Side-chain substitutions in a minibinder for dihydrofolate reductase

The target was a bacterial dihydrofolate reductase from the Terrabacteria group: MVNLIVAIGKNNVIGKGNKLPWHYKEDMKYFKKTTTNQTVIMGEETFKSILSYIDKPLPNRTSVIATLSDYTYPGVETTNDIIKYLKNYPKDKEIFIIGGKIIYDLTLDIADRLYITHIDKEYEGDVFFKTINYEKYNKIMENIIGELNFSIYERR

The starting binder had 65 residues: MTIFEQVLAIFRRHASPADQAYYLRAFREGYEAKTDGAIETLNAAYLEFPIDDDELDELLDLGNQ

The predicted pose of the binder on its target:
């Protein structure tokens, strides 16, 4: 099961430089609850951003780094072909794509489920999520908390 | 108690003395400069340590004062 998780502003923004444009505690709690004890896959830039905040990989996850460089981190798996990696991933196991933009762009069309936090507010930013064709998906969960809509979409 | 003492009281439940000092310093720097760095530090601590959701709510309420 290939899952993609992302929070998206009303104007499709997902980032401002190497940071989130917002600080929603409910989205942070949702991310931690959803990804704890899971395998997470991310680009090199996203991995380095996490290191810049906590000086280690996310605790209680199995991290995988997608990179075309020779970058490594002790005890963390790398892949230079994220599409092949995800297509060969065991069907009965969960994996979560956690960004960033290049990784999202490459993987959106092969993700089985989309965990999207829709933020009903515009934010200034310079990183945007590409347009989703929602006709390819069924919405299987929705939970609205304030200006946040936590939706799960499953590929038809 | 000061905001910093209240934040430290939560960090102390979950983090080593070295981590307490590191995160409290980072929090203080962001808080006194009135930057997003204070909230970013609290979120980073939440991700690193077994801080629960009620403790995160308390930390963020303190950080936004």
């Amino acid at each position: 099961m290939v899952n993609l998780i992302v929070a998206i502003g009303k104007n499709n923004v997902i980032g401002k430089g190497n940071k989130l444009p917002w600080h929603y505690k409910e989205d942070m709690k949702y991310f931690k609850k959803t990804t704890t004890n899971q395998t997470v896959i991310m680009g090199e830039e996203t991995f380095k951003s996490i290191l810049s905040y906590i000086d280690k990989p996310l605790p209680n996850r199995t991290s995988v780094i997608a990179t075309l460089s020779d970058y490594t981190y002790p005890g963390v798996e790398t892949t230079n072909d994220i599409i092949k990696y995800l297509k060969n991933y065991p069907k009965d196991k969960e994996i979560f794509i956690i960004g960033g933009k290049i990784i999202y762009d490459l993987t959106l069309d092969i993700a089985d489920r989309l965990y999207i936090t829709h933020i009903d507010k515009e934010y200034e930013g310079d990183v945007f999520f590409k347009t989703i064709n929602y006709e390819k998906y069924n919405k299987i969960m929705e939970n609205i908390i304030g200006e946040l809509n936590f939706s799960i979409y499953e590929r038809r | 108690m000061t905001i910093f003492e209240q934040v430290l009281a939560i960090f102390r439940r979950h983090a080593s003395p070295a981590d307490q000092a590191y995160y409290l310093r980072a929090f203080r720097e962001g808080y006194e400069a009135k930057t997003d760095g204070a909230i970013e530090t609290l979120n980073a601590a939440y991700l690193e340590f077994p801080i629960d959701d009620d403790e995160l709510d308390e930390l963020l309420d303190l950080g936004n004062q």

The site on the target comprised helical residues Lys25, Glu26, Met28, Lys29, Lys32, Tyr53 and Ile54, and loop residues Lys19, His23, Asp55, Lys56, Leu58 and Pro59. It was rich in lysine, which offers both a positive tip and a hydrocarbon stem to pack against. The binder approached it with helix 3, helix 4 and the loop between them. All structures and effects on binding were computed, not measured. Each mutant was made from, and compared with, the best design up to that point, called the template.

The first mutant changed binder tyrosine 22 to arginine, and against the starting template the predicted advantage went to the mutant. Neither side chain at this helix 2 position kept a steady hold on the target, so the contacts did not explain the gain. Arg22 was carried forward.

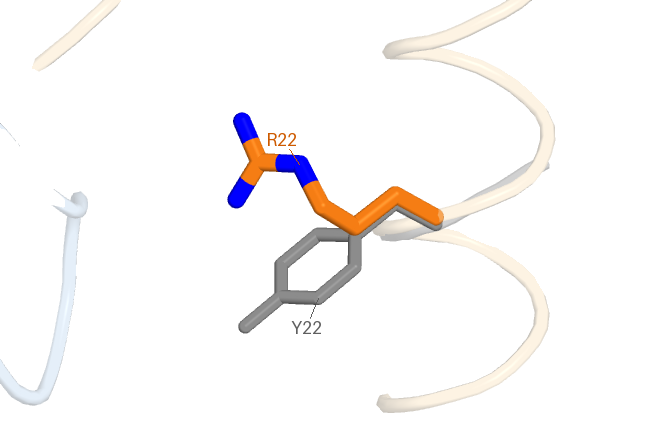
Tyrosine 22 to arginine, with the old side chain gray and the new one orange; target residues, blue in close-ups, are too distant to appear here. Throughout, dashed lines are the polar contacts of just the one model drawn; some don't hold up in repeat predictions, and the text doesn't count them.

With binder aspartate 36 changed to tyrosine, the interface was predicted to become much weaker. In helix 3, the aspartate had only grazed target His23, whereas the tyrosine rested against it. The added contact may have been outweighed by the ring's bulk, or by the loss of a negative charge facing a lysine-rich site. The template kept Asp36.

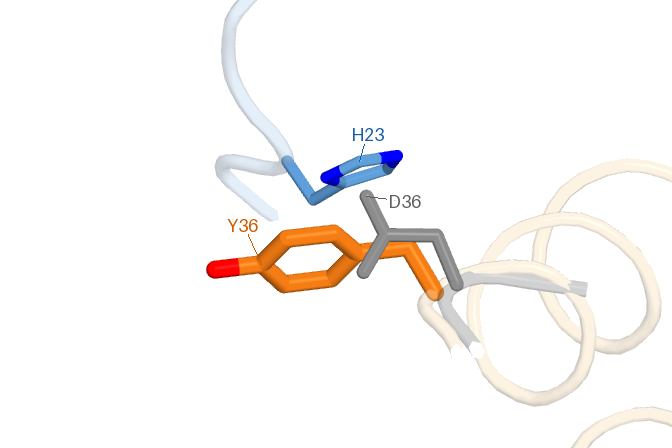
Aspartate 36 to tyrosine, beside target His23.

When binder tyrosine 46 was changed to aspartate, the predicted affinity fell sharply. From helix 3, the tyrosine had lain against target Met28, Lys29 and Lys32, with a backbone hydrogen bond to Lys32. The mutant could not be placed reliably on the target and was discarded. An acid might seem suited to these lysines, but packing against their stems and the methionine apparently mattered more.

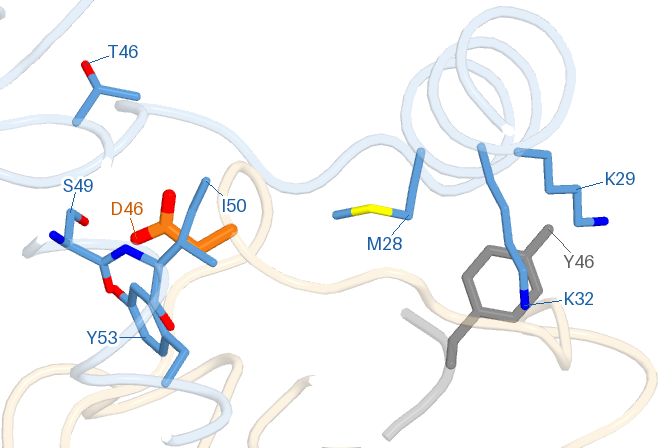
Tyrosine 46 to aspartate, overlaid on the template's pose, with target residues including Met28, Lys29, Lys32 and Tyr53.

Changing binder glutamate 48 to arginine was predicted to favor complex formation strongly. Both side chains, in helix 3, packed against target Ile54 and Lys56, but a salt bridge to Lys56 gave way to neighboring positive charges, which hardly explained a gain. Elsewhere, binder Glu40 traded its packing against target Tyr53 for a backbone hydrogen bond, binder Leu47 reached that same tyrosine, and binder Phe49 lost its backbone hydrogen bond to target Lys32. The benefit may have come from this wider resettling. The mutant became the template.

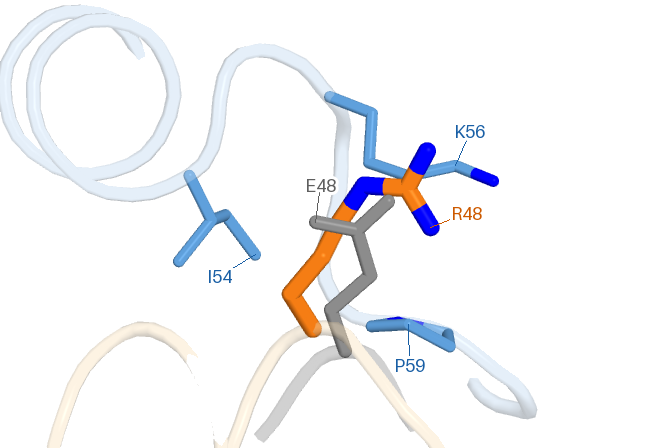
Glutamate 48 to arginine, with target Ile54, Lys56 and Pro59.

With binder leucine 56 changed to phenylalanine and leucine 60 to valine, the modelled complex seemed more tightly bound. In helix 4, Phe56 spanned target Lys25, Met28 and Lys29, where leucine had met only Lys29, and binder Val60 preserved the contact with target Lys25. Binder Asp36 gained a hydrogen bond to target His23, binder Leu47 shifted from target Tyr53 to Leu58, and binder Asp57 came near target Glu26. The broader ring was a plausible cause, although neither substitution was tested alone. Both entered the template.

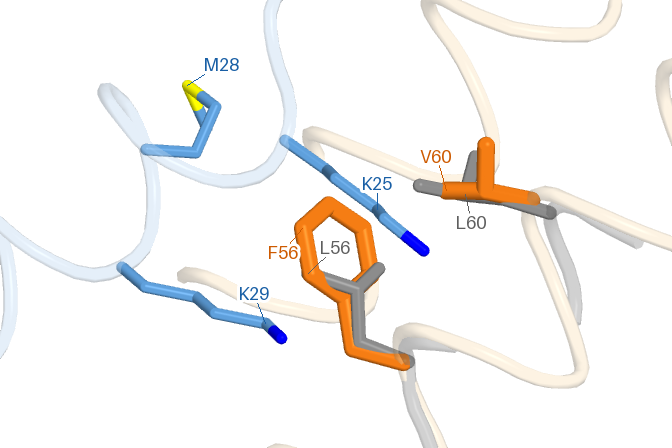
Leucine 56 to phenylalanine and leucine 60 to valine, with target Lys25, Met28 and Lys29.

Binder aspartate 57 to glutamine, set against the template, left the predicted advantage with the template. The neutral amide in helix 4 still touched target Lys25 but gave up the salt bridges to Lys25 and Lys29. Those attractions seemed to be worth more than relief from the nearby negative charge of target Glu26.

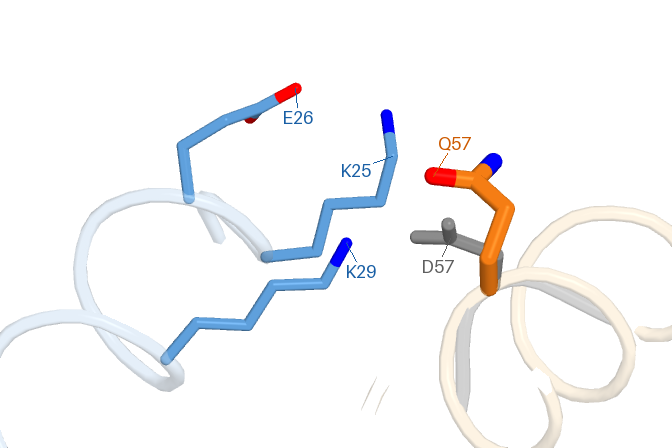
Aspartate 57 to glutamine, with target Lys25, Glu26 and Lys29.

With binder asparagine 43 changed to methionine, the computed interface became neither stronger nor weaker. The longer side chain in helix 3 kept the contact with target Met28 and also reached His23 and Tyr24. Meanwhile, binder Asp36 went from hydrogen bonding with target His23 to simply packing against it, so gains and losses may have cancelled. Asn43 stayed.

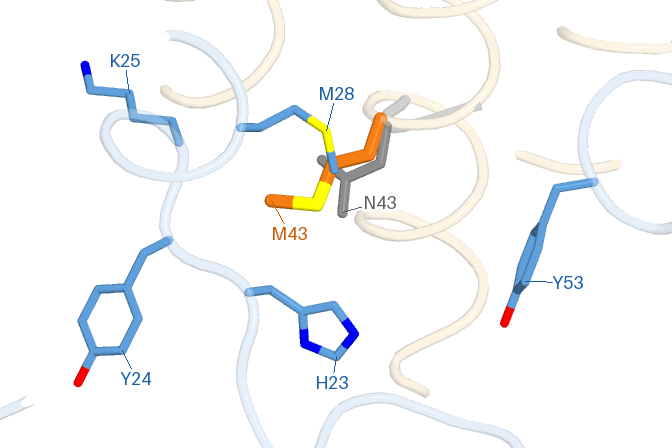
Asparagine 43 to methionine, with target His23, Tyr24, Lys25, Met28 and Tyr53.

When binder isoleucine 51 was changed to glutamine, the predicted affinity fell. This loop residue made a backbone hydrogen bond to target Lys32 in both versions, so the contacts offered no explanation. The branched, nonpolar isoleucine may have helped to shape the loop, and it was retained.

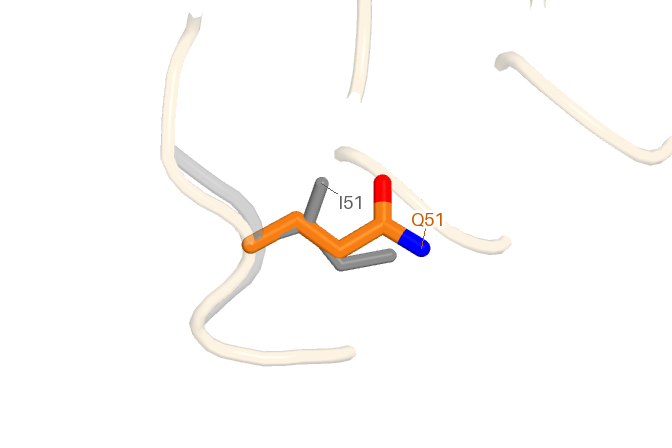
Isoleucine 51 to glutamine, with no target residue near enough to be drawn.

Changing binder arginine 48 to tryptophan was predicted to disfavor complex formation strongly. In the current template, the arginine made a hydrogen bond to the backbone of target Ile54 and a salt bridge with Asp55, besides packing against Ile54 and Lys56. Tryptophan kept the packing and extended it to target Pro59, but made neither polar interaction. Extra surface appeared to be a poor replacement, and Arg48 remained.

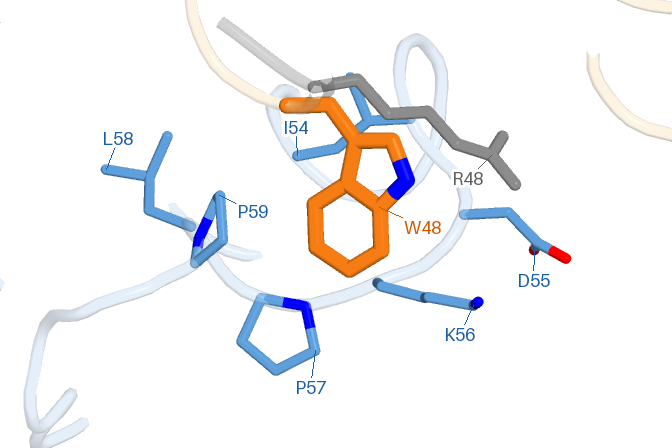
Arginine 48 to tryptophan, with target residues Ile54 through Pro59.

With binder aspartate 61 changed to asparagine, the modelled complex seemed about as tightly bound. The aspartate in helix 4 had merely brushed target Lys25, and the asparagine had no lasting contact. This peripheral charge apparently contributed little, and the template was unchanged.

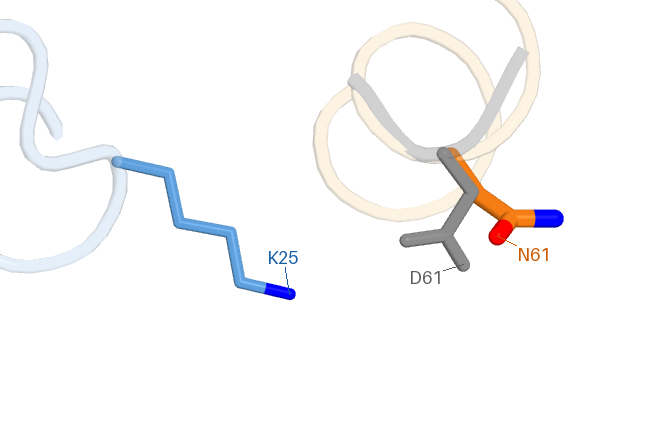
Aspartate 61 to asparagine, near target Lys25.

For binder phenylalanine 56 to glycine, the comparison gave a large predicted advantage to the template. Removing the side chain abolished its packing against target Lys25, Met28 and Lys29. Binder Asp36 also lost its hydrogen bond to target His23, and binder Leu47 moved from target Leu58 back to Tyr53. The ring probably acted as an anchor, although glycine's flexibility may also have loosened helix 4.

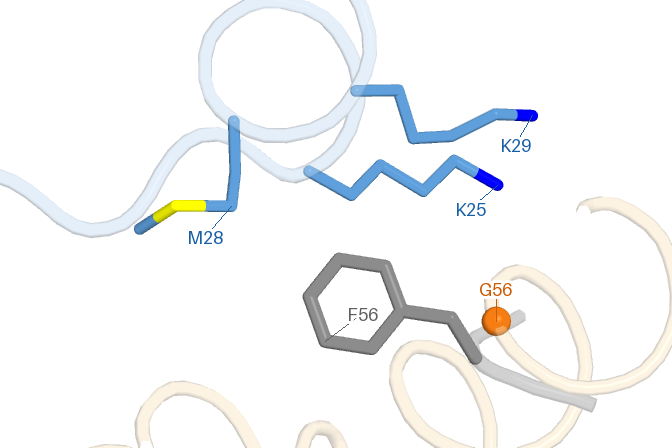
Phenylalanine 56 to glycine, with target Lys25, Met28 and Lys29.

With binder arginine 22 changed to glutamate, the interface was expected to be neither stronger nor weaker. By this stage the arginine formed a salt bridge with target Asp55. Glutamate put like charges together there, and binder Leu47 lost touch with target Leu58. That even a charge reversal was tolerated suggested that this bridge carried little weight. The template kept Arg22.

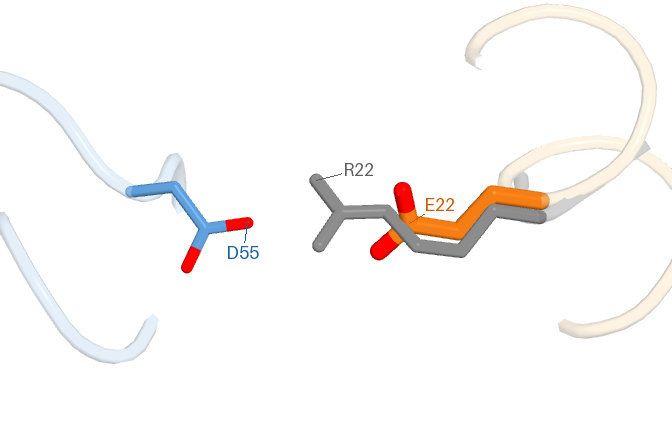
Arginine 22 to glutamate, near target Asp55.

When binder alanine 44 was changed to isoleucine, the computed affinity fell. Both residues sat in helix 3 against target Tyr53. Binder Asp36 and Asn43 gained contacts with target His23, but packing was lost between binder Leu47 and target Leu58, and between binder Asp57 and target Lys25. The larger, branched side chain may have nudged the binder out of its seat, and alanine was retained.

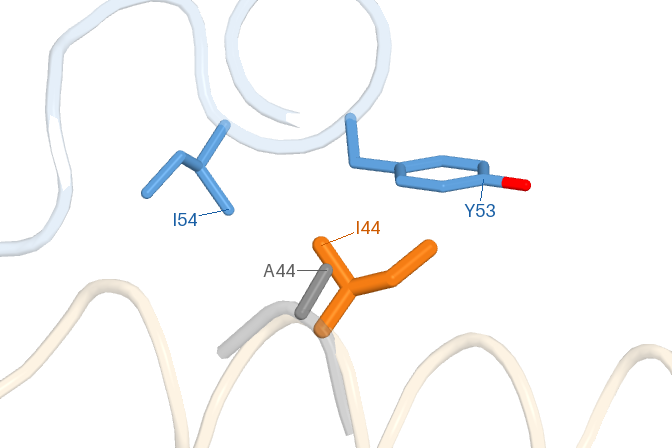
Alanine 44 to isoleucine, with target Tyr53 and Ile54.

Changing binder leucine 47 to tyrosine was predicted to leave complex formation essentially unaffected. Leucine, in helix 3, had touched target Met28 and Leu58. Tyrosine touched target Met28 and Phe31 and hydrogen bonded to the Met28 backbone, while binder Asn43 gained a hydrogen bond to target His23. The two arrangements seemed comparably good, and Leu47 stayed.

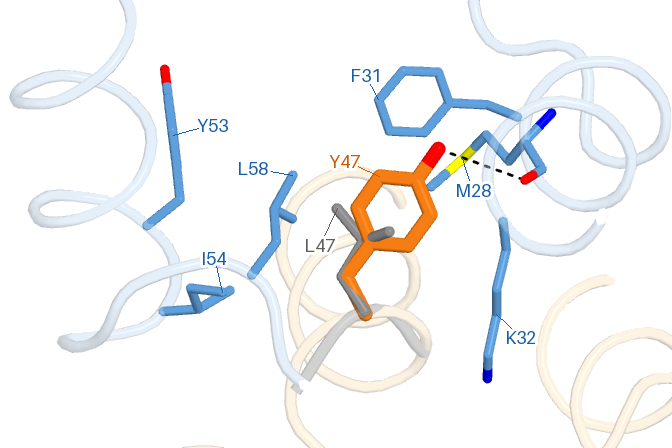
Leucine 47 to tyrosine, with target residues including Met28, Phe31 and Leu58.

With binder glutamate 40 changed to leucine and arginine 48 to threonine, the modelled complex seemed more loosely bound. In helix 3, Leu40 kept the contact with target His23 and added Tyr53, but lost the packing and salt bridge with Lys19. Binder Thr48 only skimmed target Ile54, Lys56 and Pro59, without arginine's polar interactions. Binder Asp36 took over the bridge to target Lys19, perhaps softening the loss. The cost could not be divided between the substitutions, and neither was kept.

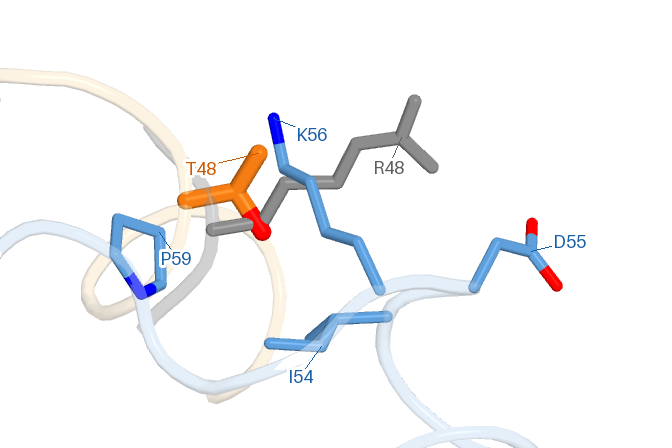
Arginine 48 to threonine, with target Ile54, Asp55, Lys56 and Pro59.

Binder tyrosine 46 to tryptophan, weighed against the template, left the template far ahead in the prediction. Tryptophan preserved the contacts with target Met28, Lys29 and Lys32 and even added a hydrogen bond to the Met28 backbone. However, binder Ile51 lost its backbone hydrogen bond to target Lys32. The larger ring may have disturbed the binder's loop, although the contacts only partly explained so large a loss.

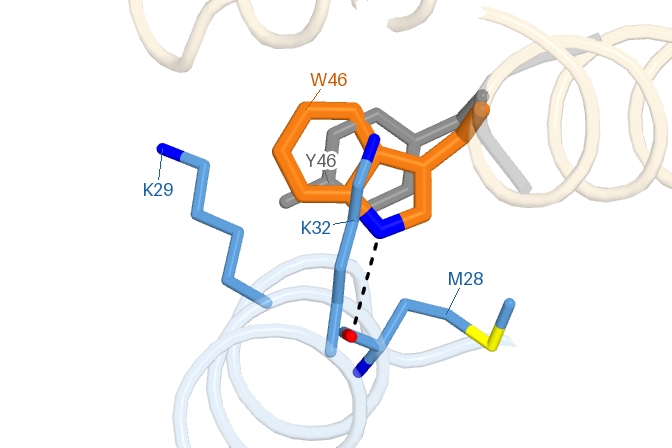
Tyrosine 46 to tryptophan, with target Met28, Lys29 and Lys32.

With binder aspartate 36 changed to serine and tyrosine 46 to aspartate, the interface was predicted to become much weaker. No dependable binding arrangement emerged, so the fate of the hydrogen bond from binder position 36 to target His23 was unknown. Asp46 alone had already caused a similar failure, leaving the serine's effect unresolved. Both substitutions were dropped.

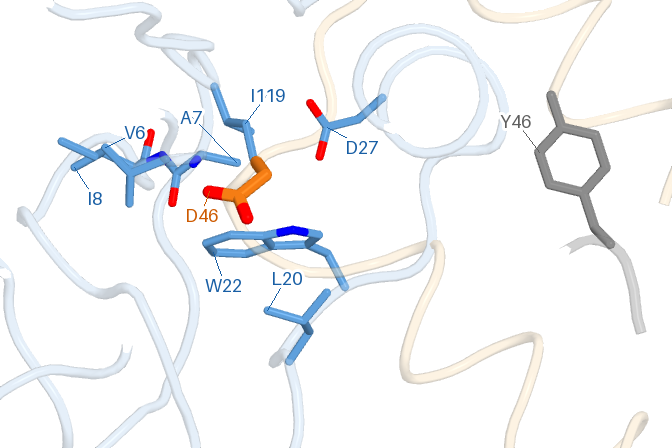
Tyrosine 46 to aspartate in the double mutant, overlaid on the template's pose, with target residues including Leu20, Trp22 and Asp27.

When binder tyrosine 46 was changed to methionine and aspartate 57 to leucine, the predicted affinity fell steeply. The mutant's position on the target was uncertain, so its contacts could not be read. It lacked both the ring that had lain against target Met28 and the charge that had paired with target Lys25 and Lys29. Either loss could have contributed, and the template stood.

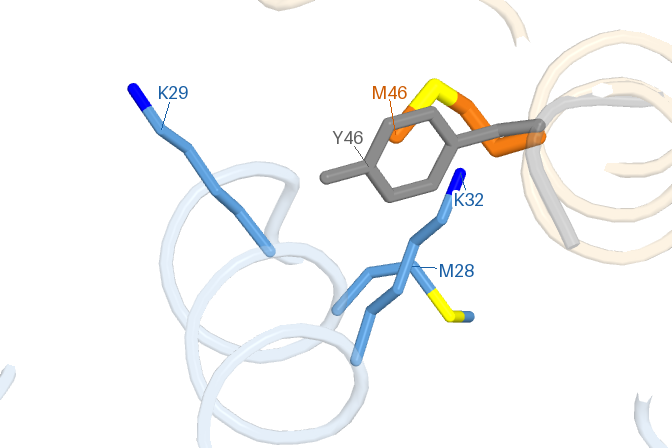
Tyrosine 46 to methionine, with target Met28, Lys29 and Lys32.

Changing binder tyrosine 46 to alanine and arginine 48 to proline was predicted to disfavor complex formation strongly. Again, the mutant had no trustworthy placement. Alanine lacked the ring for the patch around target Met28, and proline lacked the charge for target Asp55 and may also have distorted helix 3. These effects could not be separated, and neither substitution was adopted.

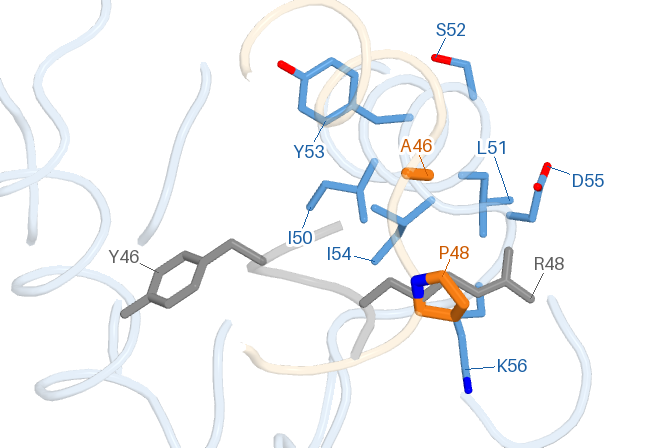
Tyrosine 46 to alanine and arginine 48 to proline, overlaid on the template's pose, with target residues Ile50 through Lys56.

The best design of the series combined tyrosine 22 to arginine, glutamate 48 to arginine, leucine 56 to phenylalanine and leucine 60 to valine. It ranked far above the start, and its interface was predicted with confidence.

Its sequence was: MTIFEQVLAIFRRHASPADQARYLRAFREGYEAKTDGAIETLNAAYLRFPIDDDEFDELVDLGNQ

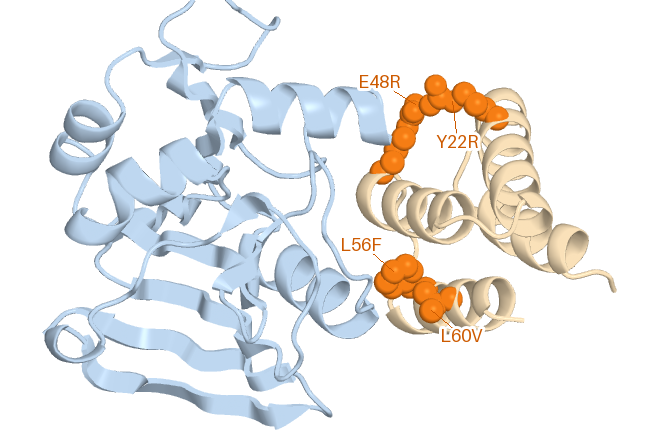
The whole final complex, with the target pale blue, the binder pale orange and the side chains that differ from the start as orange spheres.

Taken together, the predictions favored a binder that covered target Met28 and the neighboring lysines with well-fitted aromatic rings. Binder position 46 favored tyrosine, and every mutant that replaced it fared far worse, even with tryptophan. Position 56 did best with phenylalanine, accompanied by valine at 60. Around this core, the predictions favored aspartate at binder position 57, facing target Lys25 and Lys29, and arginine at binder position 48, reaching target Asp55 and the Ile54 backbone.

Among the binder's supporting positions, they preferred aspartate to tyrosine at 36, alanine to isoleucine at 44, and isoleucine to glutamine at 51. Binder Glu40 paired with target Lys19 but was never tested alone. Binder positions 43, 47 and 61 tolerated the alternatives tried, and position 22 accepted either charge, with arginine ranking above tyrosine. The changes to avoid, according to the predictions, were removing the binder's rings at 46 and 56, giving up its charges at 48 and 57, and adding bulk at 36, 44 or 46, even where that bulk brought new contacts.